Antibody variants against ferrous iron transport protein A

The target is ferrous iron transport protein A from Actinomycetes: MRPGDFARGAVMRLRRVTGDRRHRRRLAELGFVPGASLSVLGRGMHGGLVLALGDGRVAVDALTAATLVVEPADE

The starting antibody Fv, numbered sequentially along each chain: VH: QVQLVQSGAEVKKPGSSVKVSCKASGGTFTNRNSHWVRQAPGQGLEWIGRIKFKDGSTNYNQKFKGRATITADKSTSTAYMELSSLRSEDTAVYYCARNNPHFSGNLGYWGQGTLVTVSS VL: QIQLTQSPSSLSASVGDRVTITCSASSSIEDIYWYQQKPGKAPKAWIYYTENLESGVPSRFSGSGSGTDYTLTISSLQPEDFATYYCQQYEDGIWTFGGGTKVEIK

Backbone model:
């Protein structure tokens, strides 16, 4: 699944970031690491998203959002 | 830090029932989803089912549906598994396990196991 | 319900050998999980989300795979790696374990 597949406010867990090593490293520095909790706060034009990531907010474009492999967060 | 402590070993007759308990203590998130997994002597791991403490919802391995009943007491962080109509093939070590709080999908915490022996 | 088939069921290898254990799913899944179990002990979570090592797991262990085919590799087998390894999945809402692979040291 990808973050765009989730309803606003639904909590998900990051399994991995796909793409090249530079992309994965850059996302990891922002907090996109395996096990991180995230949710969709808003949707932009052209498939962009505003994500809650831990205690922060990150805007991602559609191409970046497509590299985030996620699952539903279970309690 | 989280510890799962199970009830003691049991010897049962065929046709009877057994109820095994599993209490979580020693940390935060003691009410994570509770799973039951058994292992017959010399055999592999077999998932029985799980319960969510949040709402009491259960899911079972089809093999045990109708014989296994999993319940939970949120106030004591204790889960229970009852298996009815016991047969000799049910002789196994029964483990409780809880979801890893940080990495969904795998079973991060395990109890010490409870040997249930079914013999005439 | 998805079934997992592990191969081999057992193996015997020397210290320093590269060991590869496979896990095949009956239909495509997104991730596999691995457990290590020593005799008389409960299983330990070992690898999560296919390739990530649990805390304390030596770097000689690695996981890989996608779709229906997954592997656990030990790059240089050590005496403490004697154990049975299980794969596990939950993508269909059912926790399914593979049959296990017993690793013995020559």

All structures and outcomes here are computed predictions, with no experiment behind them.

In the starting design, heavy-chain S104 grazes target R13, E71 and D74, and light-chain E91 forms a salt bridge with target R15. Could heavy-chain S104Y with light-chain E91Q weaken the interaction?

Prediction: Yes, it is expected to weaken greatly. No reliable pose emerges, but lost charge pairing or crowding by tyrosine could be responsible.

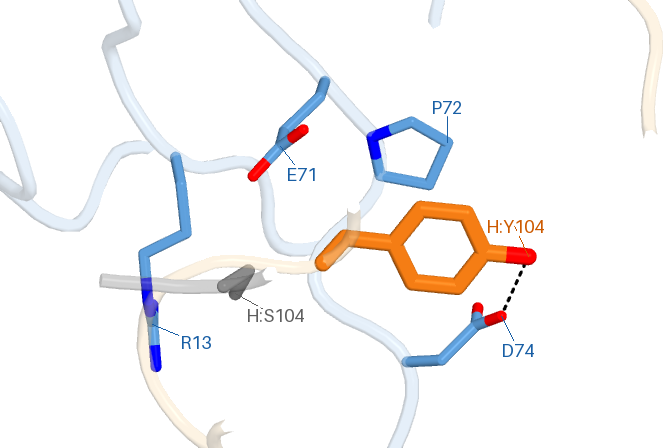
Heavy-chain S104Y, with the old side chain gray, the new one orange, and target R13, E71, P72 and D74 blue. Throughout, dashed lines are the polar contacts of just the one model drawn; some don't hold up in repeat predictions, and the text doesn't count them.

Heavy-chain K54 salt-bridges target E75, heavy-chain P101 brushes target R13, and light-chain W95 has no lasting contact. With heavy-chain K54S/P101L and light-chain W95Y, does the binder hold on any differently?

Prediction: Yes, it loses much of its modelled hold, and its placement is uncertain. Removing the lysine's charge or the proline's rigidity may explain this.

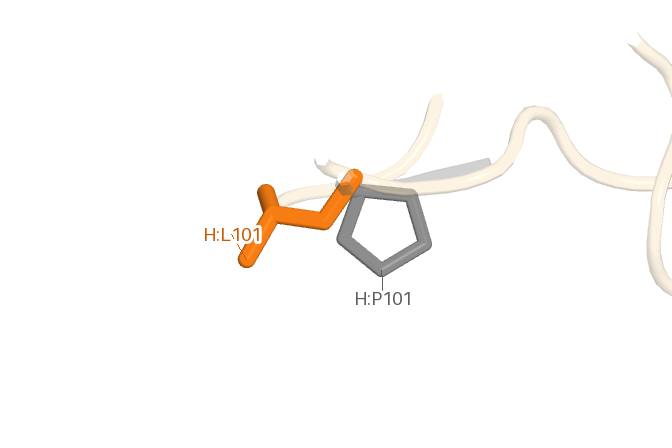
Heavy-chain P101L, with no target residue near enough to draw.

Heavy-chain R32 rests against target E75, near the like-charged target R13, while heavy-chain N100 makes no persistent contact. Does heavy-chain R32K/N100G help or hurt?

Prediction: It helps, and this variant becomes the current lead. K32 only skims target E75. Heavy-chain F103 leaves target G35 for packing and a backbone hydrogen bond with R13, and light-chain Y48 meets target P34, though heavy-chain N33 loses a hydrogen bond to target D74. Eased repulsion or a more flexible CDR-H3 may contribute.

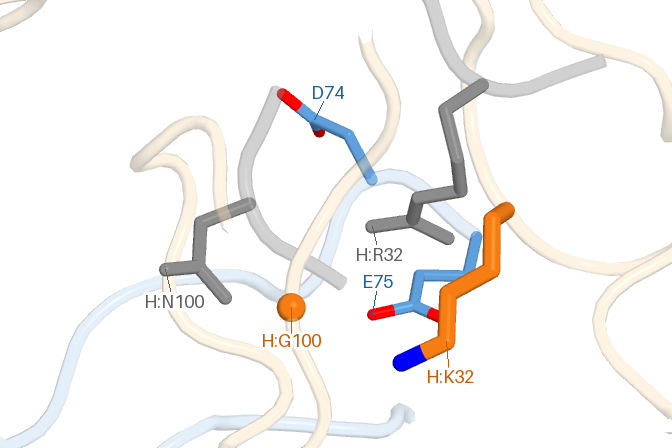
Heavy-chain R32K/N100G with target D74 and E75.

On the light chain, E30 lies against target R15, D31 salt-bridges target R15 and R16, and framework Y48 touches target P34. Could light-chain E30D/D31Y/Y48P weaken the interaction?

Prediction: Yes, a large loss is expected. D30 takes over the salt bridges, and Y31 contacts target R15 and P34, but P48 loses touch and heavy-chain F103 releases target R13. Proline may distort the framework supporting the loops.

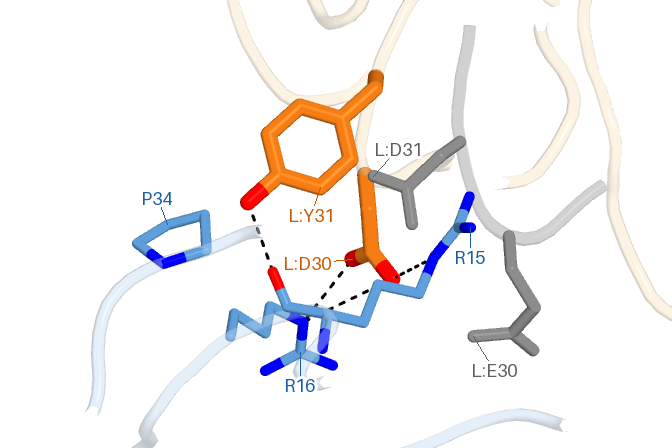
Light-chain E30D/D31Y with target R15, R16 and P34.

Light-chain Y48 leans on target P34, and light-chain Y90 presses against and hydrogen-bonds to target E71. With light-chain Y48L/Y90R, does the hold change?

Prediction: Yes, the computed hold weakens. L48 makes no lasting contact, and R90 salt-bridges target E71 but sits near target R13. Repulsion and lost packing may outweigh the new pairing.

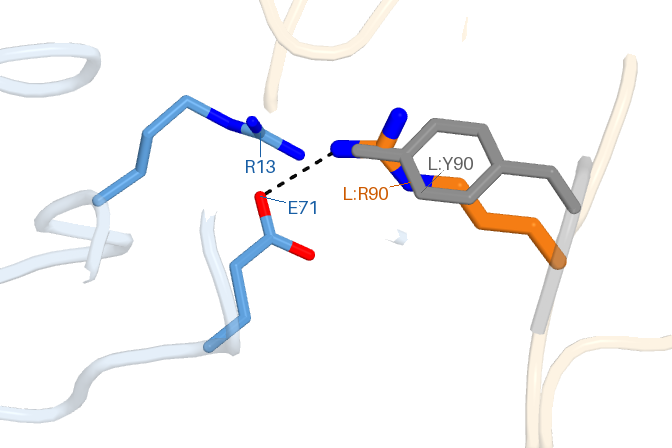
Light-chain Y90R with target R13 and E71.

Heavy-chain S104 grazes target R13, and light-chain N52 rests on target P34. Does heavy-chain S104Q with light-chain N52Q help or hurt?

Prediction: It hurts badly, leaving no dependable model of the complex. Both swaps stay polar but add length, which suggests limited room.

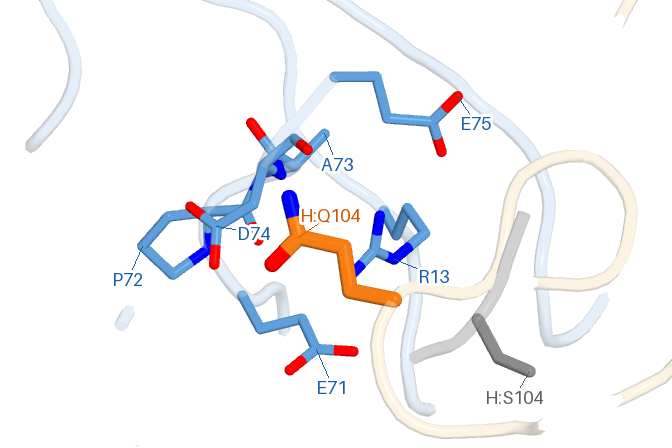
Heavy-chain S104Q overlaid on the earlier pose, with target R13 and E71 through E75.

Heavy-chain G105 lightly contacts target R13 and E71, and light-chain E91 pairs with target R15. Could heavy-chain G105S with light-chain E91R weaken the interaction?

Prediction: Yes, the expected loss is severe, and the pose is unresolved. Reversing the charge probably turns attraction to target R15 into repulsion, though losing glycine may also matter.

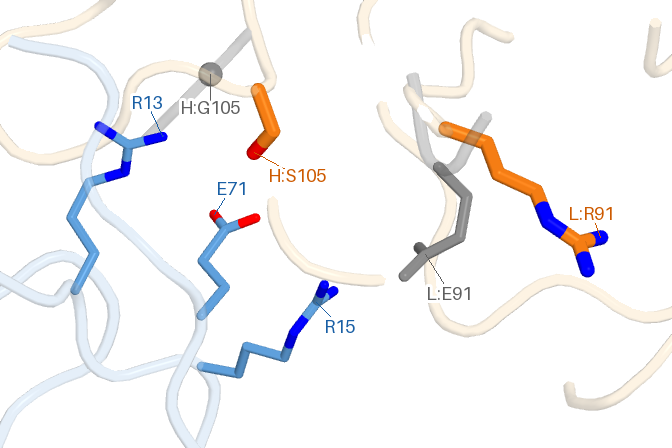
Heavy-chain G105S and light-chain E91R overlaid on the earlier pose, with target R13, R15 and E71.

Light-chain D31 pairs with target R15 and R16, while light-chain N52 touches target P34. Does the light-chain D31T/N52Y variant hold on any differently?

Prediction: Yes, its predicted hold is far poorer, with no clear placement. Threonine cannot offset the arginines' charge, and tyrosine may be too bulky beside target P34.

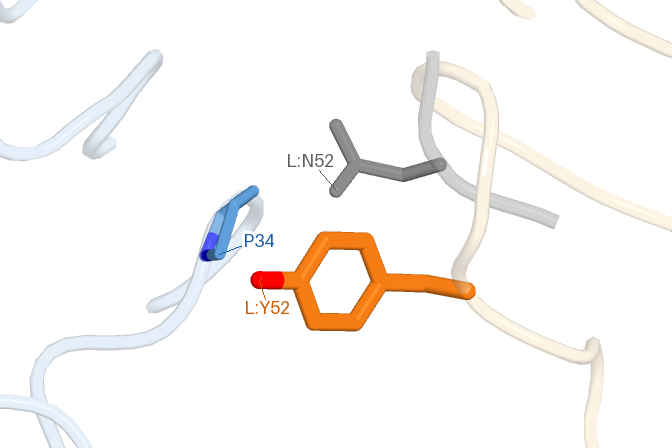
Light-chain N52Y with target P34.

Light-chain Y33 brushes target R15. Light-chain Y49 lies across target R15, P34 and E71, hydrogen-bonding to the glutamate. Does light-chain Y33F/Y49K help or hurt?

Prediction: It hurts greatly, and the new contacts cannot be trusted. Lysine gives up a broad aromatic surface and may repel target R15.

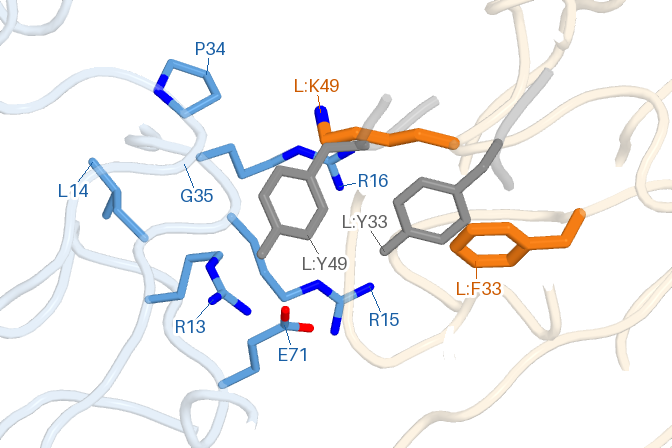
Light-chain Y33F/Y49K with target residues including R15, P34 and E71.

Heavy-chain S104 skims target R13, while light-chain Y49 spans target R15, P34 and E71. Could heavy-chain S104D with light-chain Y49L weaken the interaction?

Prediction: Yes, it is predicted to weaken, and the pose shifts. L49 keeps only target R15. D104 gains hydrogen bonds involving backbone atoms at target E71 and D74, but brings its negative charge near E71. That repulsion and the missing tyrosine plausibly outweigh the gains.

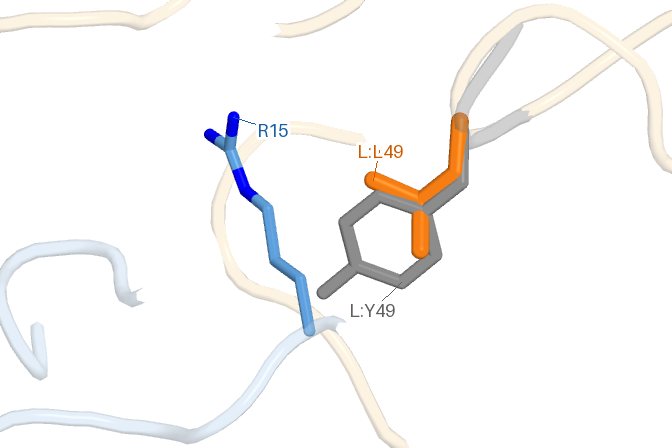
Light-chain Y49L with target R15, the old binder overlaid on the new pose.

Heavy-chain N31 and S104 graze target E75 and R13 respectively, and light-chain N52 meets target P34. With heavy-chain N31Q/S104T and light-chain N52L, is the hold any different?

Prediction: Yes, the modelled hold drops sharply. Threonine's branch or leucine's lack of polarity might fit poorly, but without a credible pose the cause stays open.

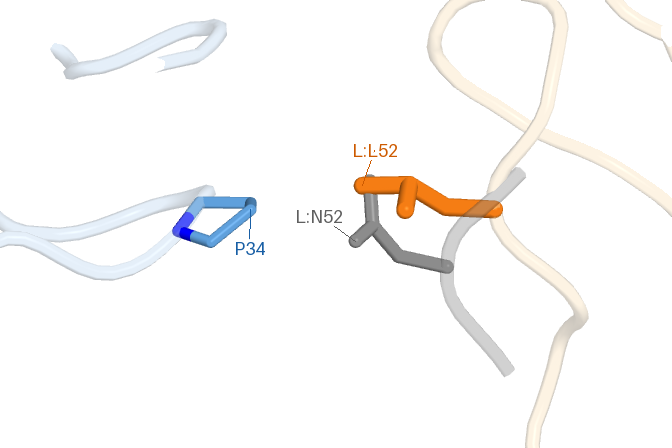
Light-chain N52L with target P34.

Light-chain Y49 and N52 both touch target P34, and Y49 also engages target R15 and E71. Does light-chain Y49V/N52M help or hurt?

Prediction: It hurts severely, and the complex has no settled arrangement. These nonpolar side chains cannot replace the hydrogen bond to target E71, and valine probably covers too little surface.

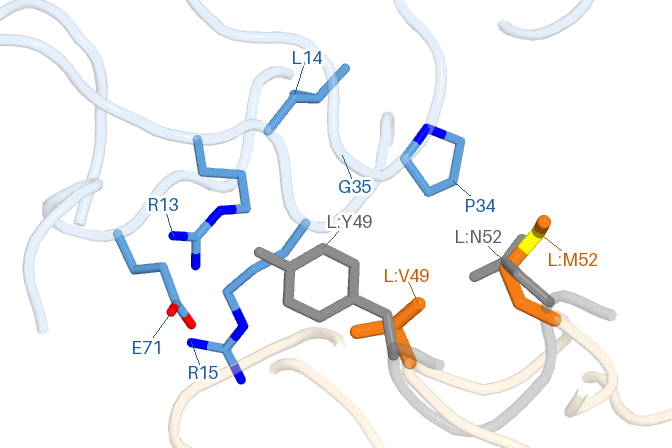
Light-chain Y49V/N52M with target residues including R15, P34 and E71.

Heavy-chain K32 brushes target E75, heavy-chain N33 hydrogen-bonds to the backbone of target D74, and light-chain Y49 hydrogen-bonds to target E71. Could heavy-chain K32N/N33G with light-chain Y49F weaken the interaction?

Prediction: Yes, it is expected to be much weaker, with no reliable pose. Phenylalanine keeps the ring, hinting that the hydroxyl matters, but the heavy-chain swaps could equally be responsible.

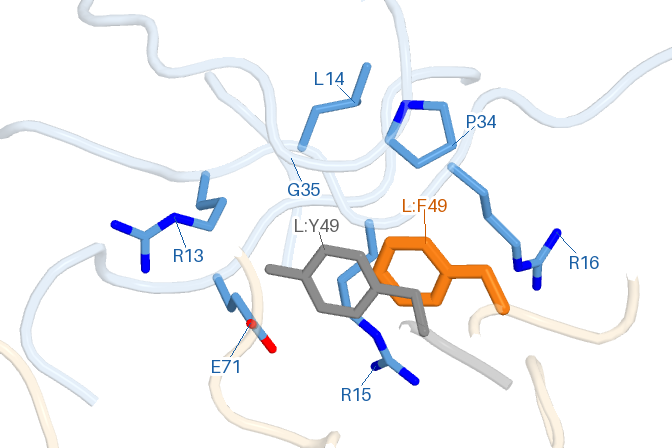
Light-chain Y49F with target residues including R15, P34 and E71.

Light-chain E30 rests against target R15, and light-chain D31 salt-bridges target R15 and R16. Does the binder hold on differently with light-chain E30Y/D31W?

Prediction: Yes, it loses much of its computed hold, and its position is unclear. Large neutral rings seem poor substitutes for acids facing arginines.

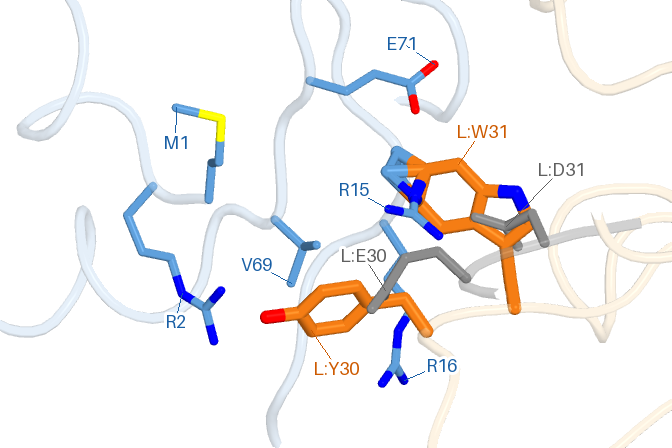
Light-chain E30Y/D31W with target residues including R15, R16 and V69.

Heavy-chain N33 hydrogen-bonds to the backbone of target D74, while heavy-chain F103 lies against target R13 and bonds to it through its own backbone. Does heavy-chain N33V/F103I help or hurt?

Prediction: It helps, so both swaps enter the current lead. V33 nestles against target D74, I103 only grazes target R13, and heavy-chain S104 gains a hydrogen bond to the D74 backbone. Shedding the ring may let CDR-H3 settle better, although neither swap is tested alone.

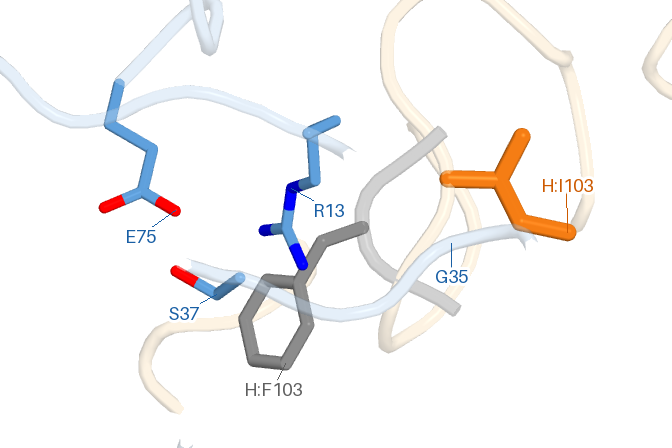
Heavy-chain F103I with target R13, G35, S37 and E75.

Heavy-chain S104 now bonds to the backbone of target D74, and light-chain W95 still has no lasting contact. Could heavy-chain S104I with light-chain W95F weaken the interaction?

Prediction: Yes, the predicted loss is large. I104 presses against target E71 and D74 without the hydrogen bond. On the light chain, Y49 and Y90 lose some packing, and E91 loses its salt bridge to target R15. A bulky nonpolar group probably suits this acidic patch poorly, though W95F may also disturb the loops.

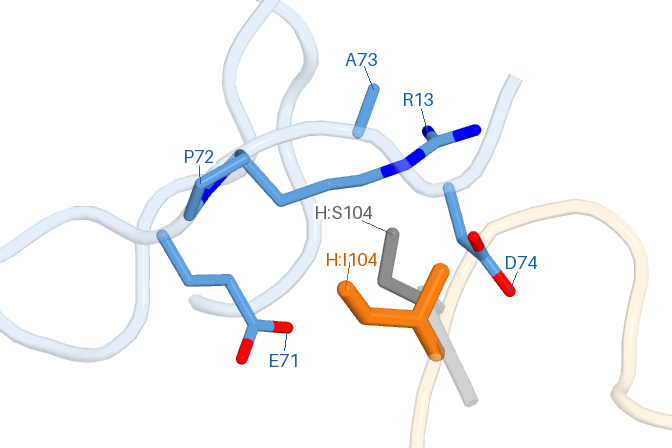
Heavy-chain S104I with target R13 and E71 through D74.

On the heavy chain, V33 touches target D74, the H102 backbone hydrogen-bonds to target R13, and I103 skims that arginine. With heavy-chain V33N/H102Q/I103S, does the hold change?

Prediction: Yes, the modelled hold improves, making this the current lead. Restored N33 hydrogen-bonds to the side chain and backbone of target D74. Q102 and S103 make only glancing contacts, but the heavy-chain P101 backbone now bonds to target R13, and heavy-chain S104 bonds to target E71. The CDR-H3 swaps may work by positioning their neighbors.

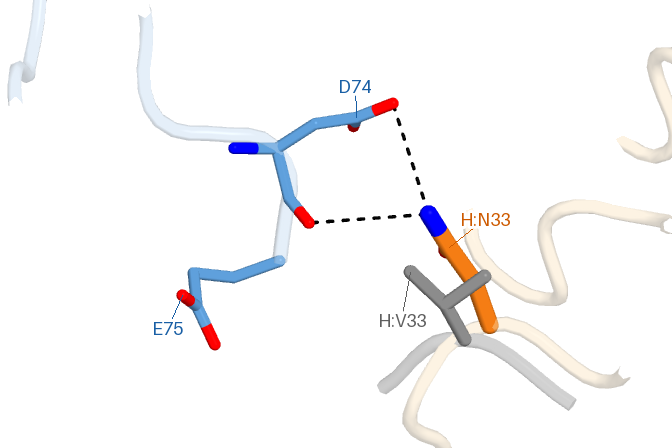
Heavy-chain V33N with target D74 and E75.

The best design overall carries heavy-chain R32K/N100G/H102Q/F103S and is predicted to be far better than the start: VH: QVQLVQSGAEVKKPGSSVKVSCKASGGTFTNKNSHWVRQAPGQGLEWIGRIKFKDGSTNYNQKFKGRATITADKSTSTAYMELSSLRSEDTAVYYCARNGPQSSGNLGYWGQGTLVTVSS VL: QIQLTQSPSSLSASVGDRVTITCSASSSIEDIYWYQQKPGKAPKAWIYYTENLESGVPSRFSGSGSGTDYTLTISSLQPEDFATYYCQQYEDGIWTFGGGTKVEIK

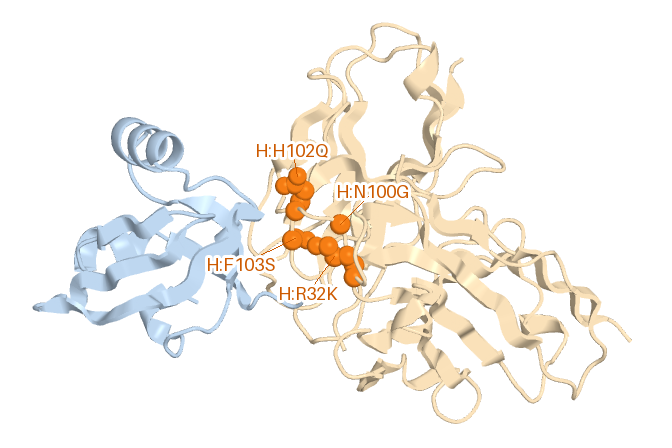
The final complex, with the target pale blue, the binder pale orange, and side chains that differ from the start as orange spheres.

On the light chain, the predictions favor acids at 30, 31 and 91 facing the target's R15 and R16 patch, tyrosines at 49 and 90 that both pack and hydrogen-bond at target E71, and Y48 and N52 against target P34. On the heavy chain, they favor N33 and K52 at target D74, although valine also appears tolerated at 33. They also favor a CDR-H3 whose backbone reaches target R13 while a small, neutral, polar S104 engages target E71.

Because every variant combines swaps, these preferences are inferences. They argue against removing the light-chain acids or contact tyrosines, adding positive charge beside the target's arginines, and putting bulk or negative charge at heavy-chain 104.